# A nanobody against a Tox-URI2 domain-containing protein

The starting design is a nanobody modelled with its CDR3 along a strand of the target, a Tox-URI2 domain-containing protein, and its CDR2 against a basic loop region.

Target sequence: MLRQRSKIRVSLDDKPAEGYSLRDSETGEVQKYGETTRGERRFGTQKRYSKKYMKENKVDYQKEATGTKKEMHEWQHQKIREYKKVNGRRPPKNKNDY

Starting nanobody: QVQLQESGGGLVQAGGSLRLSCAASRSISIFDEINWYRQPPGMQRELVATIERDGDTDYADSVKGRFTISRDRARNTVYLQMNSLKPEDTGVYYCNAELIDYDRGILDIYWGQGTQVTVSS

Folding the sequences together gives this model.
Amino acid sequence: MLRQRSKIRVSLDDKPAEGYSLRDSETGEVQKYGETTRGERRFGTQKRYSKKYMKENKVDYQKEATGTKKEMHEWQHQKIREYKKVNGRRPPKNKNDY
Amino acid sequence: QVQLQESGGGLVQAGGSLRLSCAASRSISIFDEINWYRQPPGMQRELVATIERDGDTDYADSVKGRFTISRDRARNTVYLQMNSLKPEDTGVYYCNAELIDYDRGILDIYWGQGTQVTVSS
């Protein structure tokens, strides 16, 4: 029975992640806040975005925080809200407030 | 309940191609990410490719430029197109999907049973 389960349930506190910003390559202004399990923590090189994507969108990746996936989702939400309070809108590349 | 079923594995000569399929029993749009892992003989399972809810993709360095993850929401199916196969690509390939419940603080991880890929030299 247990050996045939196709589903595993774990706490988000156990999944490592990092929080990041994508910033305009010329001005340094935040374009997006995000979180990922594919950040720099493993190899010092992030795998979330290709070099092609970053060049085409004129953005640089900046690691800003580490924690669990739950903590980084909360971090991302807080950063987007803080940005919106100051600038009156979400960062240009964030699709929603969460 | 979500079920994932891989298909498309087999024996292929080096330089050949295979397309793996991962059929889901429910809408694949509900998942935060869908992944392909592989387990080479005598080694630990390793992440090969991922597709996130918003369509962003990523790949292990060892497969970049050769493998492509994609999805067909209408068929509830995720694919792994594997080109220019090498003997080092031999292993059991698993489909994996992740669903996060932020209110409860939990991560549900769904695994398929795997499909064998064997690349002969």
């Amino acid at each position: 029975m247990l050996r045939q389960r196709s589903k595993i349930r774990v706490s988000l506190d156990d999944k490592p992640a990092e929080g990041y910003s994508l910033r305009d390559s010329e001005t340094g202004e935040v374009q997006k806040y995000g979180e990922t399990t594919r950040g720099e923590r493993r190899f010092g090189t992030q795998k979330r975005y290709s070099k092609k994507y970053m060049k085409e969108n004129k953005v640089d990746y900046q690691k800003e925080a580490t924690g669990t996936k739950k903590e980084m989702h909360e971090w991302q939400h807080q950063k987007i809200r803080e940005y919106k309070k100051v600038n009156g809108r979400r960062p240009p590349k964030n699709k929603n407030d969460y | 309940q979500v079920q994932l079923q891989e298909s498309g594995g087999g024996l292929v000569q080096a330089g050949g191609s295979l397309r793996l399929s991962c059929a889901a029993s429910r809408s694949i749009s509900i998942f935060d990410e869908i992944n392909w892992y592989r387990q080479p003989p005598g080694m630990q399972r390793e992440l090969v490719a991922t597709i996130e809810r918003d369509g962003d993709t990523d790949y292990a360095d060892s497969v970049k430029g050769r493998f492509t993850i994609s999805r067909d929401r209408a068929r509830n199916t995720v694919y792994l197109q594997m080109n220019s196969l090498k003997p080092e690509d031999t292993g059991v390939y698993y489909c994996n999907a992740e669903l996060i419940d932020y209110d409860r603080g939990i991560l549900d991880i769904y695994w398929g049973q795997g499909t064998q890929v064997t690349v002969s030299s």

Numbering is sequential along each chain, with no antibody scheme applied. All structures and binding outcomes here are computed, and none has been tested experimentally.

CDR3 makes backbone hydrogen bonds to the target's Ser6, Ile8, Val10 and Leu12. The binder's Asp108 forms salt bridges with target Lys7 and Arg9, and its Glu98 with target Lys15. In CDR2, Glu52, Asp54 and Asp56 pair with the target's Arg48.

## CDR3 along the target strand

The I106F mutant should bind about as well as the starting design. Both side chains pack against the target's Arg9, and the ring seems to add little, although the binder's Asp58 picks up a salt bridge to target Lys47. The mutation is not kept.

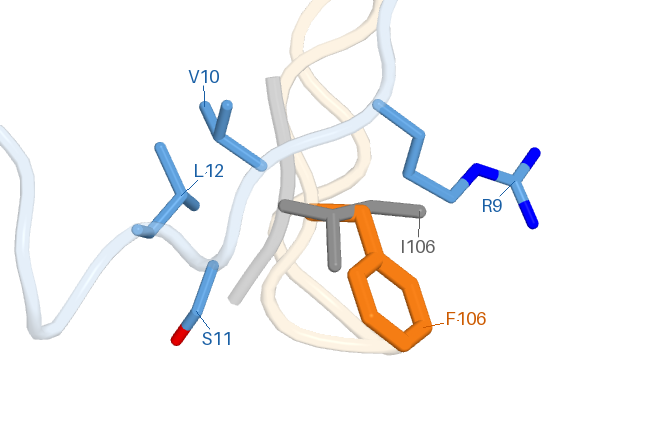
I106F beside target Arg9, Val10, Ser11 and Leu12, with the old side chain gray, the new one orange and target residues blue. Only one of the repeated predictions is pictured each time, with dashes for its possible hydrogen bonds; the text goes by what most predictions agree on, which may be fewer bonds.

Here T50R+E98Q+D108Y lowers predicted binding. No reliable pose emerges, so the new contacts are unknown. The mutant removes the acids paired with target Lys7, Arg9 and Lys15 and puts an arginine where Thr50 touched target Arg38, plausibly a poor match for so positive a surface.

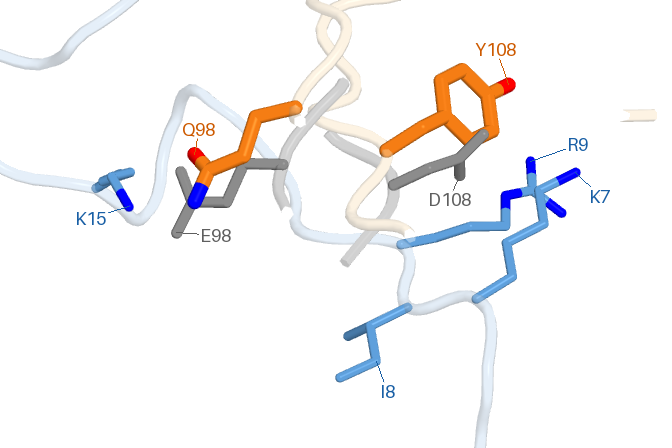
D108Y and E98Q with target Lys7, Ile8, Arg9 and Lys15.

The computed verdict on G105R is a gain. Arg105 retains glycine's backbone hydrogen bond to target Leu12, while its side chain packs on that leucine and forms a salt bridge with target Asp13, which probably explains the benefit. Elsewhere, the binder's Asn35 and Thr50 gain hydrogen bonds to target Arg42, and its Asp56 pairs with target Arg38. This becomes the best design so far.

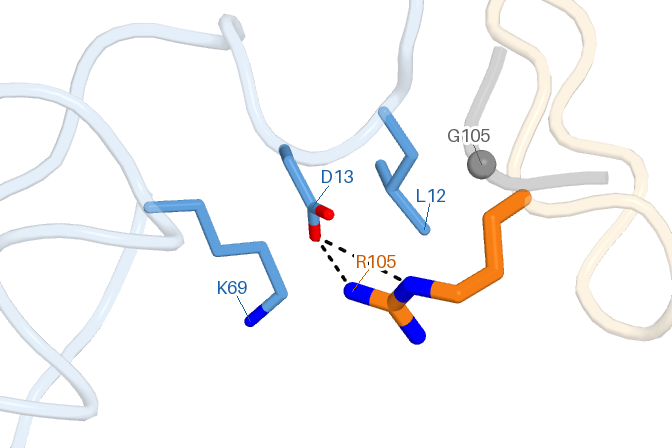
G105R near target Leu12, Asp13 and Lys69.

## The acidic side chains of CDR2 and CDR3

For D56Q+D108Q, predicted affinity is lower than for the G105R design. Asp56 was paired with target Arg38 and Lys47, and Asp108 with target Lys7 and Arg9. Glutamine is polar but cannot form salt bridges. With no dependable pose, the cost cannot be assigned to either site.

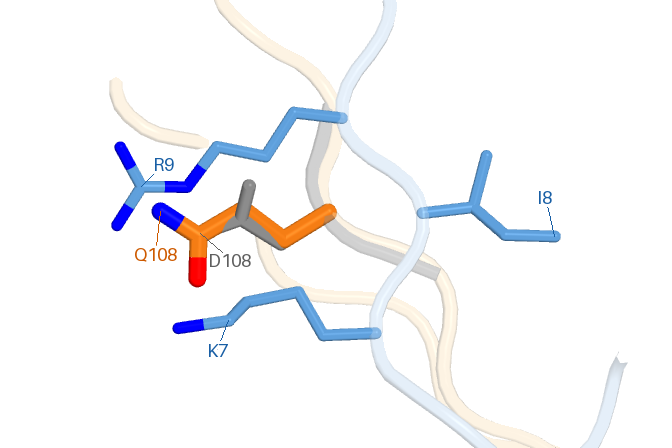
D108Q with target Lys7, Ile8 and Arg9.

Here's what D54T+Y110F does in the model: it leaves affinity about unchanged. Asp54 only grazed target Arg38, and threonine makes no lasting contact. Phe110 packs on target Lys7 as tyrosine did, suggesting the hydroxyl is dispensable. The binder's Asp56 loses its bridge to target Lys47, and neither mutation is kept.

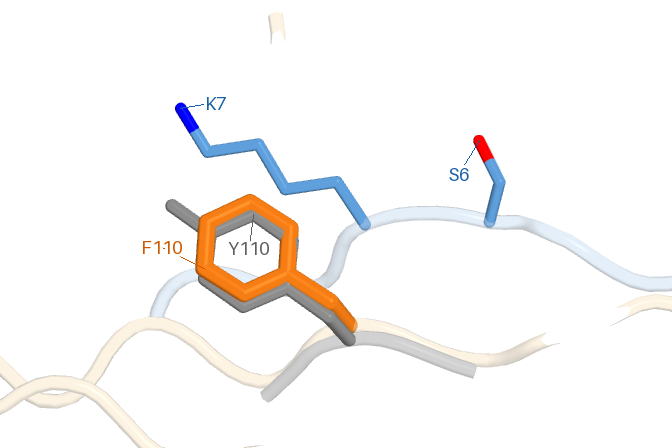
Y110F beside target Ser6 and Lys7.

Between I100V+D108N and the best design so far, the predicted advantage goes to the latter. Asn108 still packs on target Lys7 and hydrogen-bonds to target Arg9, but the salt bridges are gone. Val100 stays on target Leu12, while the binder's Tyr102 loses touch with it. Lost charge, thinner packing or both could be responsible.

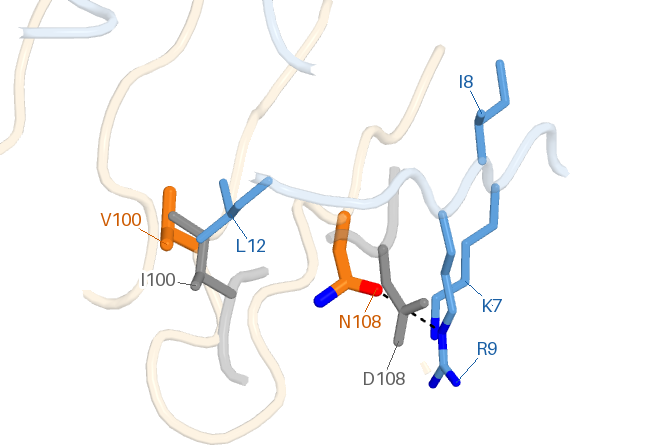
D108N and I100V with target Lys7, Ile8, Arg9 and Leu12.

The D54N+R104H+D108E mutant should bind less tightly than the best design so far. Glu108 keeps the charge and the bridge to target Arg9, but no longer bridges to target Lys7, so length may matter too. Asn54 and His104 make no steady contact, and relieving Arg104's unfavorable proximity to target Arg9 does not rescue the mutant. The binder's Asp56 and Tyr102 also lose contacts with target Lys47 and Leu12, respectively.

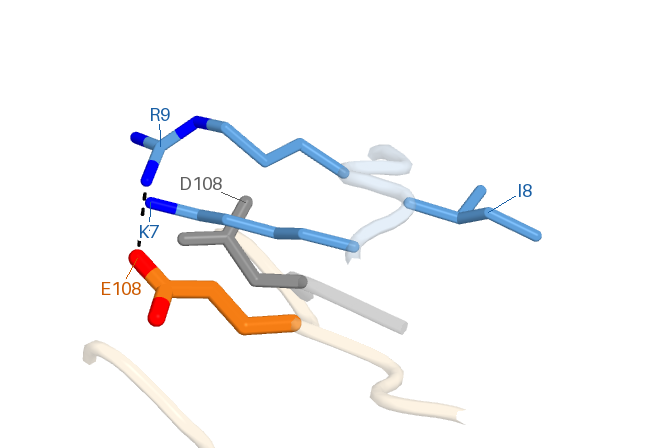
D108E with target Lys7, Ile8 and Arg9.

Here E98R+D108N lowers predicted binding sharply, and no trustworthy pose is found. It reverses the charge that paired with target Lys15 and neutralizes the one between target Lys7 and Arg9. Repulsion added to lost attraction is a reasonable guess at the cause.

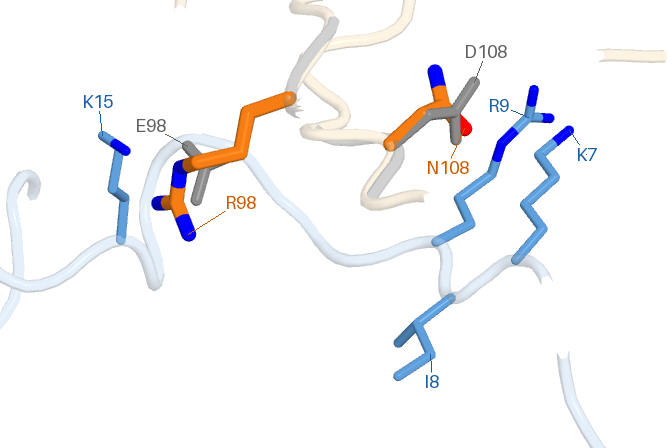
D108N and E98R with target Lys7, Ile8, Arg9 and Lys15.

The computed verdict on D56F is a loss. The ring packs on target Lys47, but replaces an aspartate bridging to both that lysine and target Arg38. In this background, the packing apparently fails to repay the lost charge pairing.

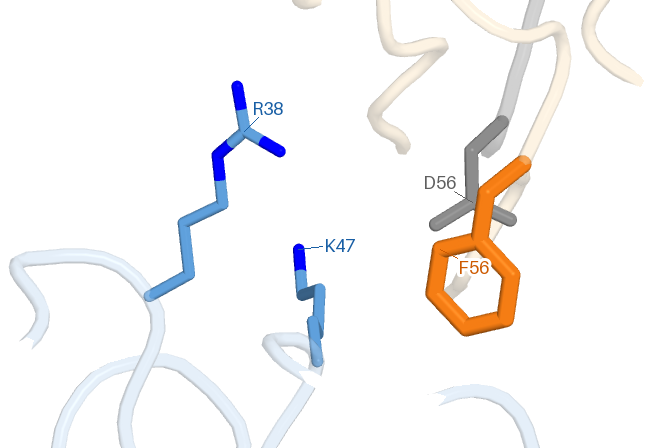
D56F near target Arg38 and Lys47.

## CDR3 around the target's Ile8 and Leu12

For E98Q+I109L, predicted affinity is far lower than for the best design so far, and the pose is uncertain. Ile109 bonded to target Ile8 through its backbone, which leucine could also do. That makes the missing salt bridge to target Lys15 the likelier cause, though the mutations are not separated.

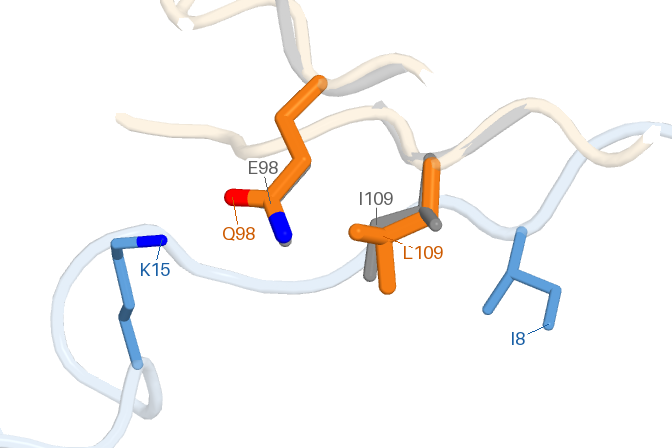
I109L and E98Q with target Ile8 and Lys15.

Here's what R105Y+D108Q does in the model: it cuts affinity drastically. Tyrosine cannot reproduce the salt bridge to target Asp13, nor glutamine those to target Lys7 and Arg9. Losing charge pairs at both ends of the strand may be why no convincing pose appears.

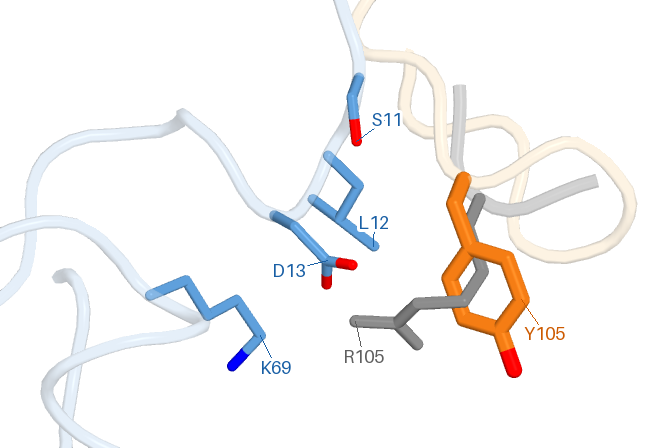
R105Y near target Ser11, Leu12, Asp13 and Lys69.

Between I100S+D108F and the best design so far, the predicted advantage lies with the existing design. The mutant cannot be placed reliably. Serine offers target Leu12 little hydrophobic surface, and phenylalanine offers target Lys7 and Arg9 no countercharge, so either could contribute.

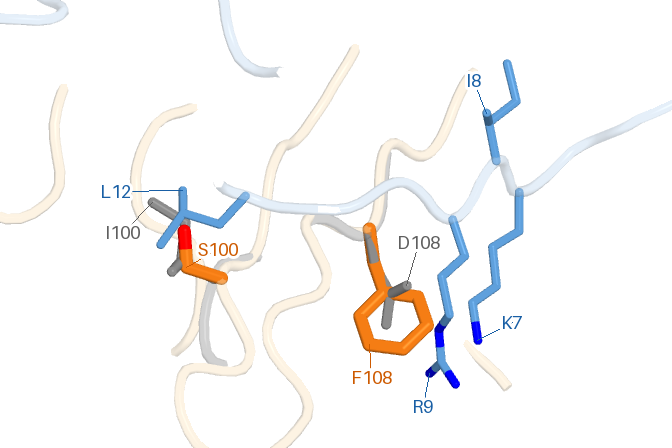
D108F and I100S with target Lys7, Ile8, Arg9 and Leu12.

## CDR2 at the basic loop, with CDR3 at Arg9

The E52W+I106F+I109R mutant should bind far more tightly than the best design so far, and it takes over that role. Trp52 gives up glutamate's salt bridge to target Arg38 but packs against target Arg38, Arg42 and Lys47, whose long side chains suit a broad aromatic face. Phe106 still rests on target Arg9, and Arg109 keeps the backbone bond to target Ile8.

Other binder residues adjust: Glu33 pairs with target Lys15, Asp58 hydrogen-bonds to target Thr45, and Asp54 replaces Asp56 as the partner of target Arg38. Trp52 is a tempting explanation, especially as I106F was neutral earlier, but no mutant isolates it.

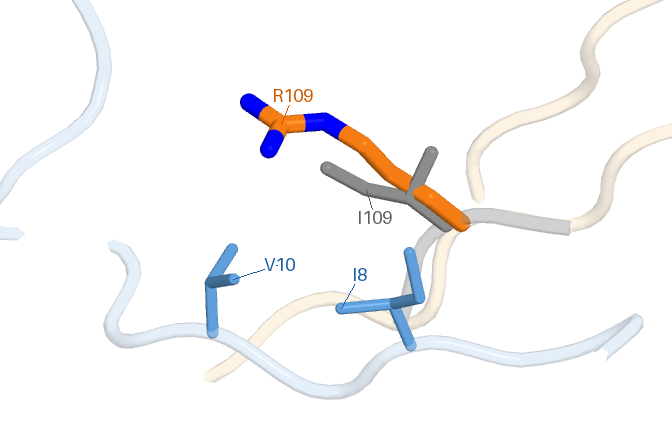
I109R beside target Ile8 and Val10.

Here T50I+F106L lowers predicted binding steeply. Ile50 still packs on target Arg42 and Phe43 but lacks the hydroxyl that bonded to Arg42, while Leu106 stays on target Arg9. The binder's Leu47, Asp56 and Asp58 also lose contacts with the loop. Since position 106 has tolerated an aliphatic residue, suspicion falls mainly on T50I.

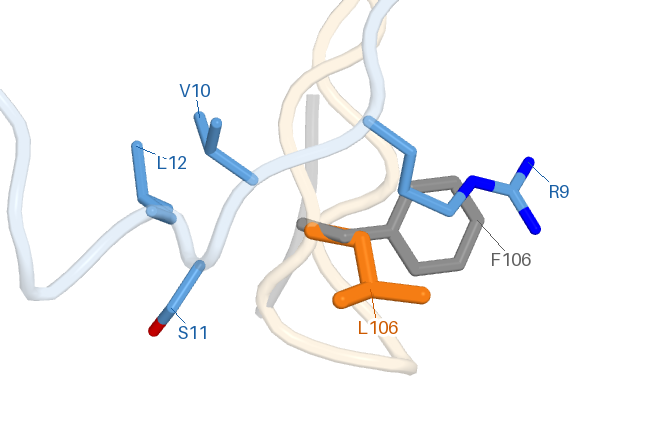
F106L beside target Arg9, Val10, Ser11 and Leu12.

The computed verdict on D54H+F106Y+D108V is a large loss, with no credible pose. Asp54 was now paired with target Arg38, and Asp108 with target Arg9. Removing both acids seems a likelier cause than adding a hydroxyl to the ring at 106.

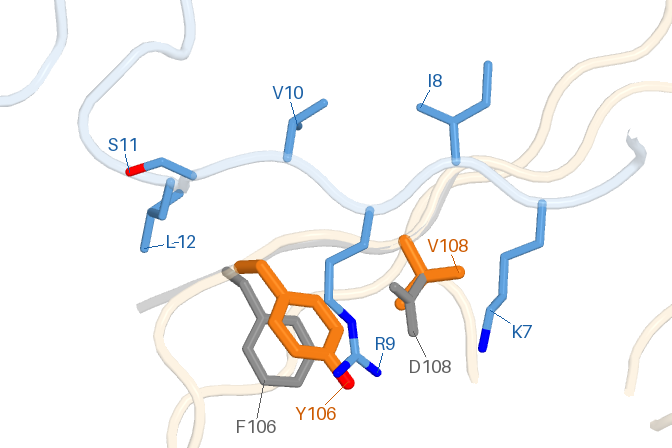
F106Y and D108V along the target from Lys7 to Leu12.

For D56F+Y59G, predicted affinity is higher than for the best design so far, and both mutations are kept. Phe56 trades a salt bridge to target Lys47 for packing on Lys47 and Ser50. Gly59, like the tyrosine, only brushes target Phe43, and the binder's Thr57 loses a backbone hydrogen bond to target Lys47. Why does D56F fare differently now? Perhaps Asp56 is cheaper to replace once Asp54 covers target Arg38, or perhaps glycine lets the loop adjust. The contacts do not settle it.

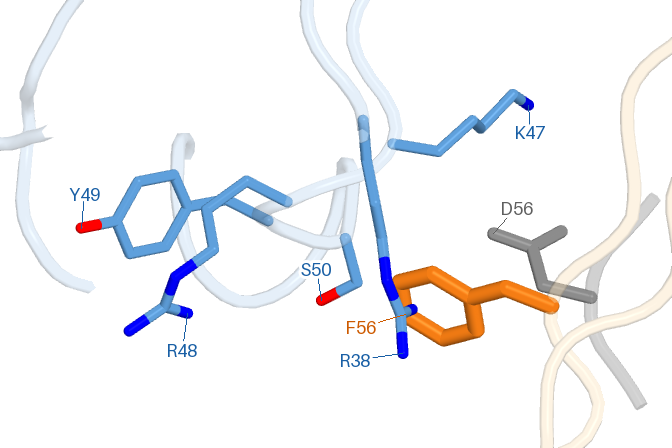
D56F with target Arg38, Lys47, Arg48, Tyr49 and Ser50.

## The whole interface

The best design overall carries E52W+D56F+Y59G+G105R+I106F+I109R. It has a confidently modelled interface and is predicted to bind far better than the start.

Final nanobody: QVQLQESGGGLVQAGGSLRLSCAASRSISIFDEINWYRQPPGMQRELVATIWRDGFTDGADSVKGRFTISRDRARNTVYLQMNSLKPEDTGVYYCNAELIDYDRRFLDRYWGQGTQVTVSS

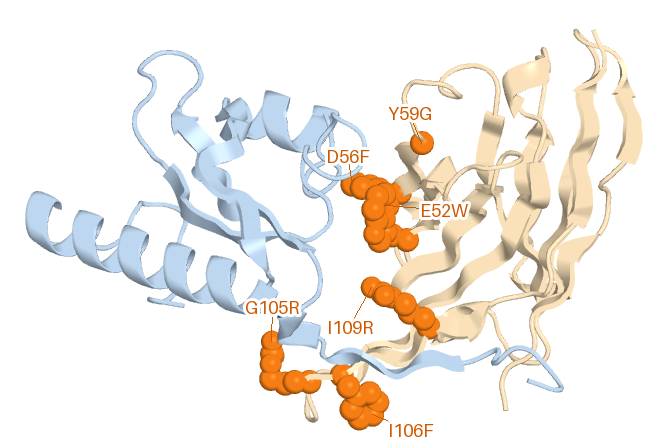
The final complex, with the target pale blue, the binder pale orange and the mutated side chains as orange spheres.

Along the strand, the predictions favor a CDR3 that pairs its backbone with the target and matches its charges: Asp108 for target Lys7 and Arg9, Glu98 for target Lys15, and Arg105 for target Asp13. Every mutant altering Asp108 or Glu98 fares worse, though each carries other mutations too. The best design also packs Ile100, Tyr102 and Leu107 on target Leu12, while binder positions 106 and 110 tolerate some similar substitutions.

At the loop, the predictions favor a small hydrogen-bonding Thr50 for target Arg42, an acidic Asp54 for target Arg38, and aromatic Trp52 against the basic side chains. Phe56 is favored only alongside the other late mutations. They argue against removing paired acids without compensating packing, and against placing positive charge opposite the target's lysines and arginines.